# Antibody Fv variants against the iron donor protein CyaY

The target was the iron donor protein CyaY, a bacterial member of the frataxin family. Its binding site ran from the end of a helix through a short loop onto neighbouring strands, and was rich in glutamates, with hydrophobic side chains among them.

Target sequence: MLDETTFRRESDRALEALKQSLIAAEEESEAFEAEENNGVLNILFEDGTSKFVLTPNTPVRQLWISATSTSFKLEWSESASAFVLPKTGEDLKTLTQRLLREHLNDATITLA

Starting Fv: VH: QITLKESGPTLVKPTQTLTLTCTFSGFKLSFYSVLISWIRQPPGKALEWLASIDVDDEKYYNPSLKSRLTVTKDTSKNQVVLTMTNMDPVDTATYYCARARRGWFRYWGQGTLVTVSS VL: DIQMTQSPSSLSTSVGDRVTITCRASQDISKKVAWYQQKPGKAPKLLIYDASHLRSGVASRFSGSGSGTDFTFTISSLQPEDVATYFCQQTYSPLATFGQGTKLEIK

Backbone model:
């Protein structure tokens, strides 16, 4: 639905906002670290082998999250003015927070 | 709970080599953005960063003191060791071990006062 | 190497007053400044990172601002427990450097 220019702008904004929220949450948790390389946002874990990979997929106008063996595809919601997971309505930050809590078994993780 | 603790001599004679050990717990060196650092503070004076080491054994030294400093680590013991050669009375200071993530030092040891005198 | 010039070196003011401390970097360091509070006999305590981000648990009367070379640390209403020495630090380079410190007292 979004044109390509709008998708790139909004996806870059969403990923940058998430990255800043992750960096702030790292101060409260020693279990993960955000790392950005060439438009791809990684969340690294202490075990050194698992990670979450967040990347825009411009041809399909989606933000993709690879969380270990599961992937999630977020789509732009005009009513929310945000990328959301269609099945649950969760935006990028809310979904990432839930995935972190599940992966680390830590309900206290909060992305502001 | 993350902790760091400095250990070593509290009195050193001029020209001797100082060796300080930082023992840390509550984390592993696993993230590249994390540095274990040595910082000193002469009584009543500013903080002066000395050296840092990361998970990949990348080492950073204060350029004005580089010829006198060596930092090493032993990850199996959760220790970082600072060696400073040719001590002088002006090197009298509290020496801190600290943990930086992304450049800022959130966790500090209590510090150890090292006095250099004859 | 990046120098941090902090001013004033000391400041004496009253409870409830607004306190402003400045730090100037010798080169553009973006927003890569941290601010520390240090009480006698204690290690420094991080208050602010990335120029303006308040560490969790730090009182909201503390704030920071700036970008490039000029940075400001502010206490909006000085409290008795804020008597301490304050330091800025550039976080731009792994070769960390600190300001000379500002000793804050209540008159």

All structures and binding effects described here came from model predictions, so experiments might show something different. Binder residues carry the prefix VH or VL and are numbered sequentially along each chain, without an antibody numbering scheme. Residues with no prefix belong to the target.

In the starting design, VH F31 in CDR-H1 lay against A31, F32, E33, L44, F45 and E46. CDR-H3 presented VH R99, VH R101, VH R102 and VH R106 to the acidic stretch from E26 to E33. Each step was made on the best design so far, called the parent, and compared with it.

1. VH R102Y gave a predicted interface that was worse than the parent's. The arginine in CDR-H3 had rested against I23, formed a salt bridge with E26 and donated a hydrogen bond to the A34 backbone. The tyrosine variant could not be placed reliably, so lost charge and an ill-fitting ring were only possible explanations. The mutation was dropped.

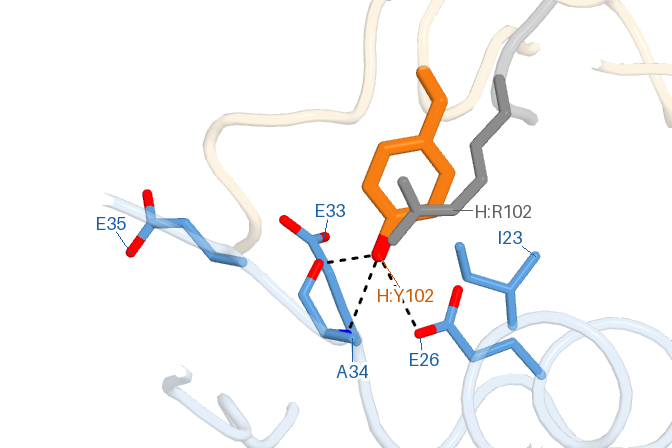
VH R102Y is shown with the old side chain in gray, the new one in orange, and target residues I23, E26, E33, A34 and E35 in blue. These views use one predicted model apiece and draw its polar contacts as dashes; the description keeps to bonds found in a majority of the models.

2. Per the model, VH Y32M probably left recognition of the target about as it was. The tyrosine in CDR-H1 had leaned on E35, whereas methionine only grazed E33. This suggested that the ring's contact with E35 contributed little. The parent was retained.

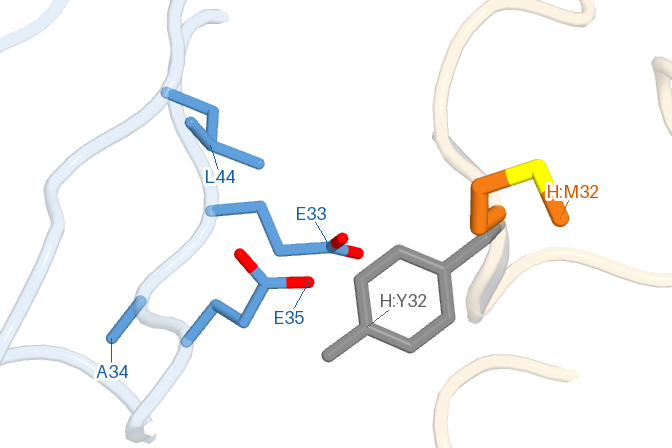
VH Y32M is shown beside target residues E33, A34, E35 and L44.

3. The variant carrying VH R102N and VL R55K was predicted to bind far worse. VH R102 had engaged I23, E26 and A34, while VL R55 in CDR-L2 had no stable contact, and the variant yielded no dependable structure. Asparagine is short and neutral, which made the VH mutation the likelier cause, but the two effects were not separated. Neither mutation was kept.

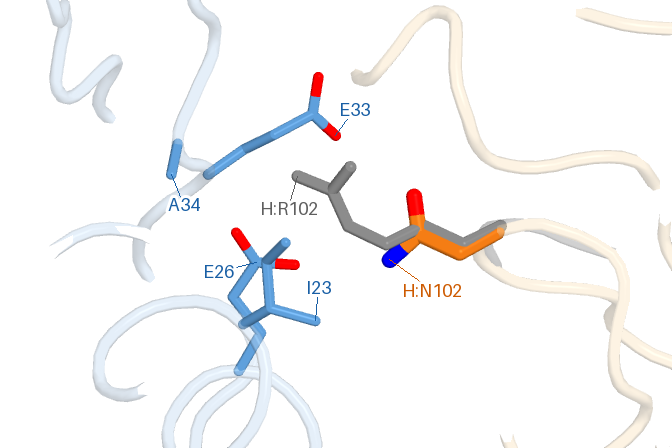
VH R102N is shown with target residues I23, E26, E33 and A34, with the variant laid onto the earlier design's pose.

4. For predicted binding, VL H53Y was of little consequence. The histidine in CDR-L2 had made no lasting contact, and the longer tyrosine reached Q20 on the target helix. An aromatic ring can lie against a glutamine side chain, but this added contact brought no clear gain by itself. The parent stayed as it was.

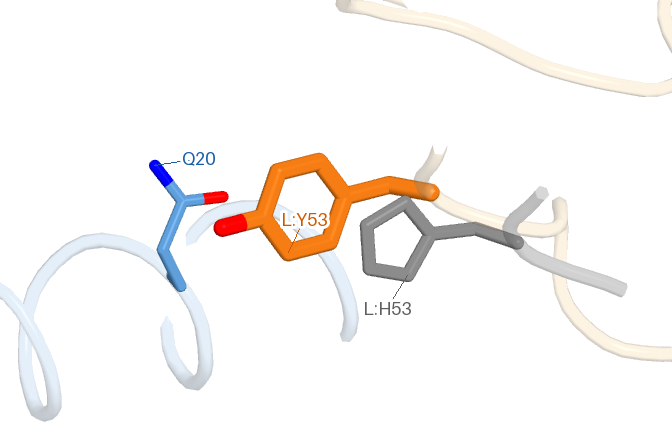
VL H53Y is shown next to target residue Q20.

5. The computed verdict on VH Y32S with VH R101Y was greatly reduced binding. VH R101 had formed salt bridges with E26, E30 and E33 and hydrogen bonds to the backbone of E26, S29 and F32, while VH Y32 had only rested on E35. The variant's binding geometry was uncertain. Tyrosine cannot reproduce arginine's charge or its spread of hydrogen-bond donors, and step 2 had shown VH Y32 to be replaceable. Loss of the arginine was therefore the more plausible cause, though it was not tested alone. Both mutations were discarded.

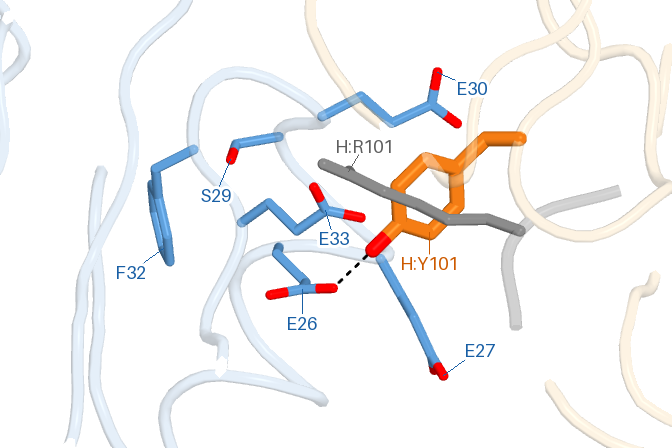
VH R101Y is shown among target residues E26, E27, S29, E30, F32 and E33.

6. With VH R102L, the modelled interface was far worse than the parent's. Leucine might in principle have kept the arginine's hydrophobic contact with I23, but its side chain offered nothing to the E26 carboxylate or the A34 backbone. No trustworthy pose emerged, so a need for well-placed polar groups here remained an inference. The mutation was not kept.

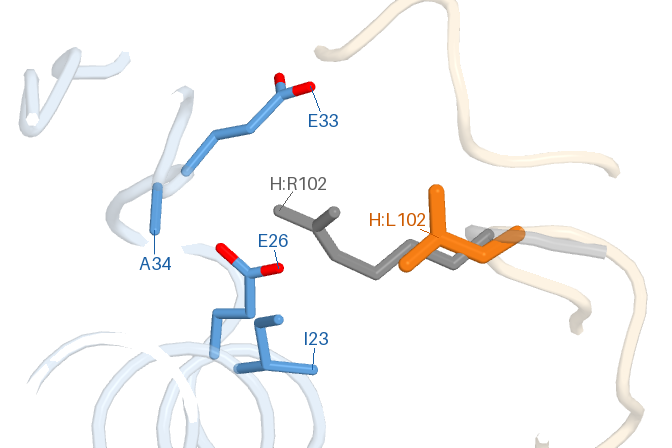
VH R102L is shown with target residues I23, E26, E33 and A34.

7. According to the model, VH Y32K together with VL H53Y probably enhanced recognition. The contact between VH Y32 and E35 disappeared, the lysine found no regular partner, and VL Y53 just brushed Q20 where histidine had made no steady contact. These contacts did not explain the gain. Since VL H53Y alone had been neutral, the benefit presumably came from the lysine or from the pairing, perhaps through added positive charge near an acidic surface. The double mutant became the parent.

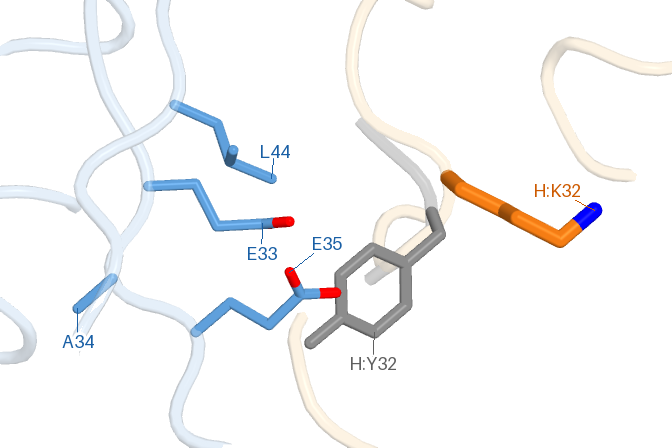
VH Y32K is shown beside target residues E33, A34, E35 and L44.

8. The VH R102H variant was predicted to bind the target better. Histidine gave up the arginine's salt bridge to E26 and its bond to the A34 backbone, but it nestled against I23, E26 and E33 and hydrogen-bonded to E26. Elsewhere, VL D50 gained a hydrogen bond to Q20 and VH R106 lost a salt bridge with E28. A compact polar ring seemed to combine fit and hydrogen bonding in a way that the larger tyrosine and nonpolar leucine had not. The mutation was carried forward.

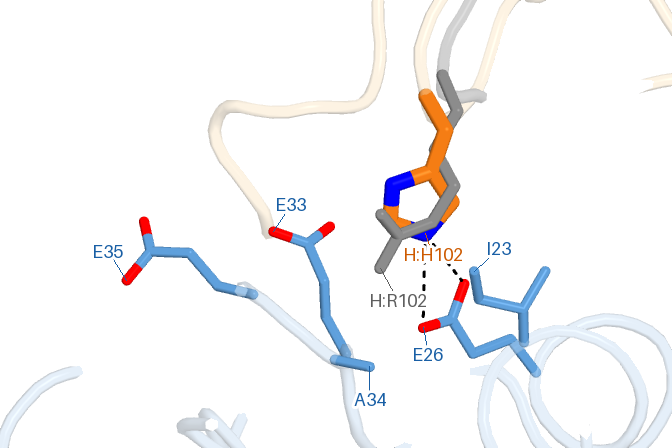
VH R102H is shown with target residues I23, E26, E33, A34 and E35.

9. For modelled binding, VH F31V was very harmful. The phenylalanine had covered the patch formed by A31 to E33 and L44 to E46. The valine variant could not be positioned with confidence, but a short, branched side chain was probably unable to span both segments. The parent kept its phenylalanine.

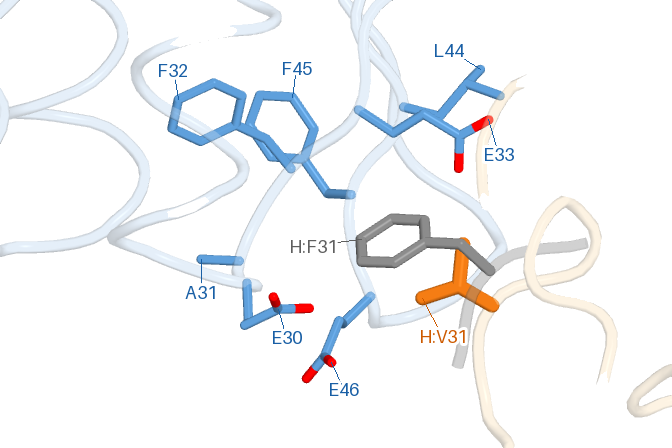
VH F31V is shown against target residues E30 to E33 and L44 to E46.

10. The verdict on VH V34M was improved predicted binding. Valine at this CDR-H1 position had no consistent contact with the target, and methionine made only glancing contact with E30. So light a touch hardly accounted for the result. The longer, flexible side chain may have filled space at the edge of the interface or supported the binder's loops. This variant became the parent.

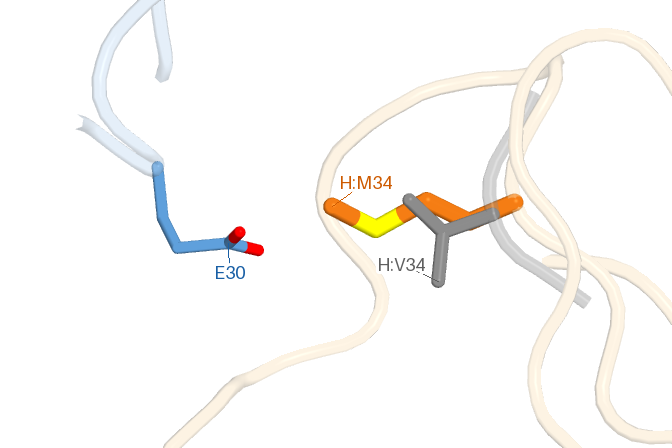
VH V34M is shown near target residue E30.

11. The computed interface for VH F31L was worse than the parent's. Leucine still met F32, E33, F45 and E46 but lost the phenylalanine's contacts with A31 and L44. VH H102 also came away from E33, although VH R101 gained a hydrogen bond to the E26 backbone. Leucine cost less than valine had, consistent with a patch that favored broad hydrophobic coverage. The mutation was dropped.

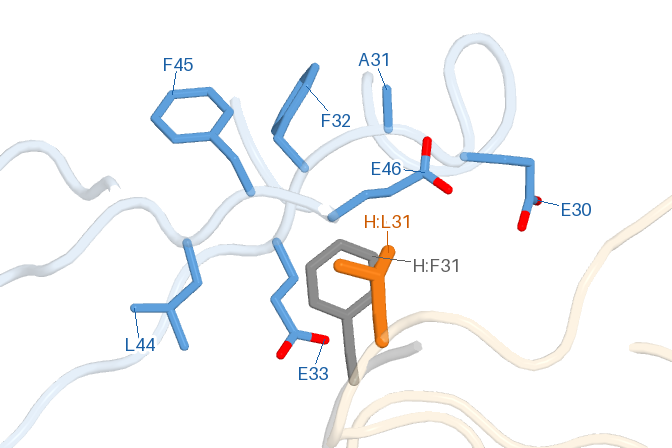
VH F31L is shown with target residues E30 to E33 and L44 to E46.

12. The VH H102K variant was expected, from the model, to bind far worse. Lysine formed salt bridges with E26 and E33 and bonded to the A34 backbone, but lacked the histidine's contact with I23. Across the interface, VH F31 lost L44 and VL D50 lost its bond to Q20. New hydrogen bonds from VH R101 to the E26 backbone and from VL Y53 to E16 did not compensate, nor did relief of the like-charge approach between VL K32 and K19. Shape and packing apparently mattered more at this position than added salt bridges. Histidine was retained.

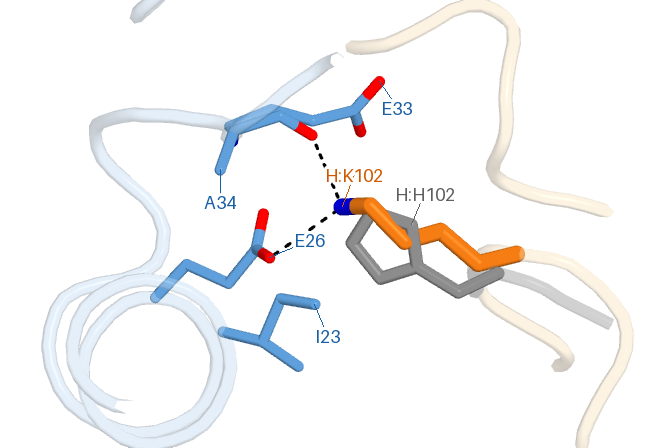
VH H102K is shown with target residues I23, E26, E33 and A34.

13. VH S33Y was detrimental to predicted binding. The serine in CDR-H1 had hydrogen-bonded to E33 through both its backbone and its hydroxyl. Tyrosine kept the backbone bond and lay against E33 and E35, but its hydroxyl bonded to E35 instead. VH K32 gained a backbone hydrogen bond to E33 and a salt bridge with E35, and VH F31 picked up E30. However, VH F31 lost L44 and VH H102 lost E33. The bulky ring may have shifted the interface away from contacts worth more than those it added. Serine stayed.

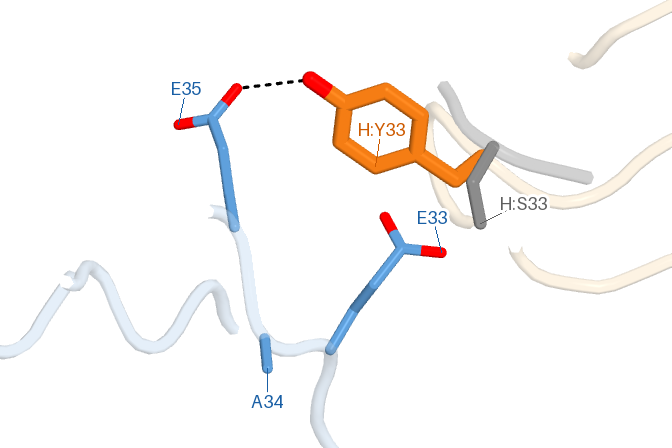
VH S33Y is shown beside target residues E33, A34 and E35.

14. The model's verdict on VH S30R with VH R106D was essentially unchanged binding. In CDR-H1, the new arginine kept the serine's contact with E46 and added a salt bridge to it. In CDR-H3, the aspartate lost the packing and salt bridge that VH R106 had made with E27. A gain and a loss may have cancelled, or both may have been minor, and the pair could not distinguish these readings. Neither mutation was adopted.

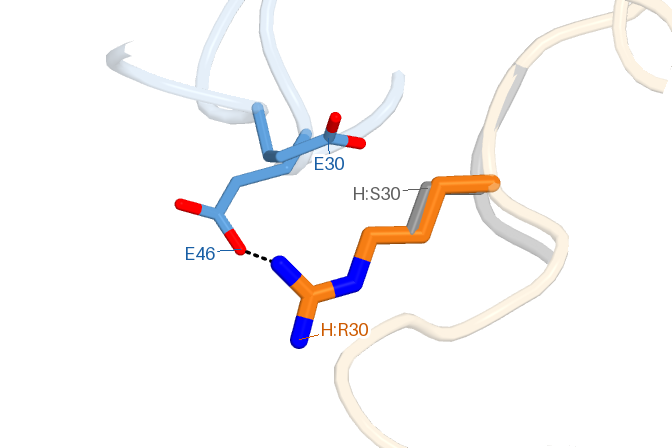
VH S30R is shown with target residues E30 and E46.

15. VH F31Y gave a poorer predicted interface than the parent's. Tyrosine preserved the phenylalanine's packing except at A31, and added hydrogen bonds to the backbone of E30, A31, F32 and E46. Burying a hydroxyl takes room and strips it of water, and the new bonds may not have repaid that cost. The parent was retained.

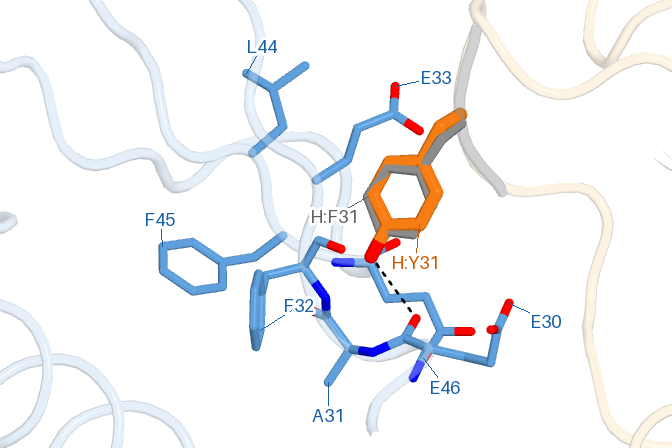
VH F31Y is shown among target residues E30 to E33 and L44 to E46.

The best design overall was the variant from step 10, which carried VH Y32K, VH V34M, VH R102H and VL H53Y. It was predicted to bind far better than the starting Fv, with moderate confidence in the modelled interface.

Final Fv: VH: QITLKESGPTLVKPTQTLTLTCTFSGFKLSFKSMLISWIRQPPGKALEWLASIDVDDEKYYNPSLKSRLTVTKDTSKNQVVLTMTNMDPVDTATYYCARARHGWFRYWGQGTLVTVSS VL: DIQMTQSPSSLSTSVGDRVTITCRASQDISKKVAWYQQKPGKAPKLLIYDASYLRSGVASRFSGSGSGTDFTFTISSLQPEDVATYFCQQTYSPLATFGQGTKLEIK

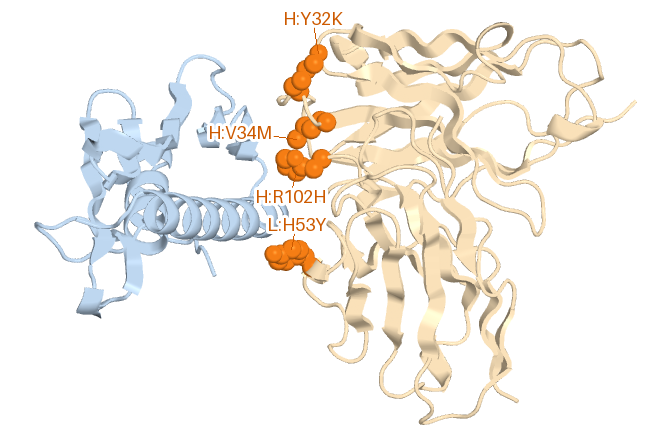
The whole final complex is shown with the target in pale blue, the binder in pale orange, and the side chains that differ from the start as orange spheres.

The predictions favored an interface carried by CDR-H1 and CDR-H3. VH 31 did best as phenylalanine, a flat nonpolar ring spanning A31 to E33 and L44 to E46. At VH 33, a small serine bonded to E33 was preferred over tyrosine. VH 102 did best as histidine, which touched I23 while hydrogen-bonding to E26. Arginine at VH 101 appeared to anchor the E26, E30 and E33 cluster, although it was only replaced alongside another mutation.

Around this core, VH R99 paired with E30 and VH R106 with E27. VH W104 and VL Y49 lay against I23, while VL D50 and VL Y53 met Q20. Methionine at VH 34 was also favored, as was lysine at VH 32 in combination with VL Y53, for reasons the contacts left unclear.

The predictions disfavored smaller aliphatic side chains or an added hydroxyl at VH 31, a bulky ring at VH 33, and tyrosine, leucine or lysine at VH 102. Even on this acidic site, they favored preserving the close fit around I23 and L44 over adding salt bridges or hydrogen bonds at its expense.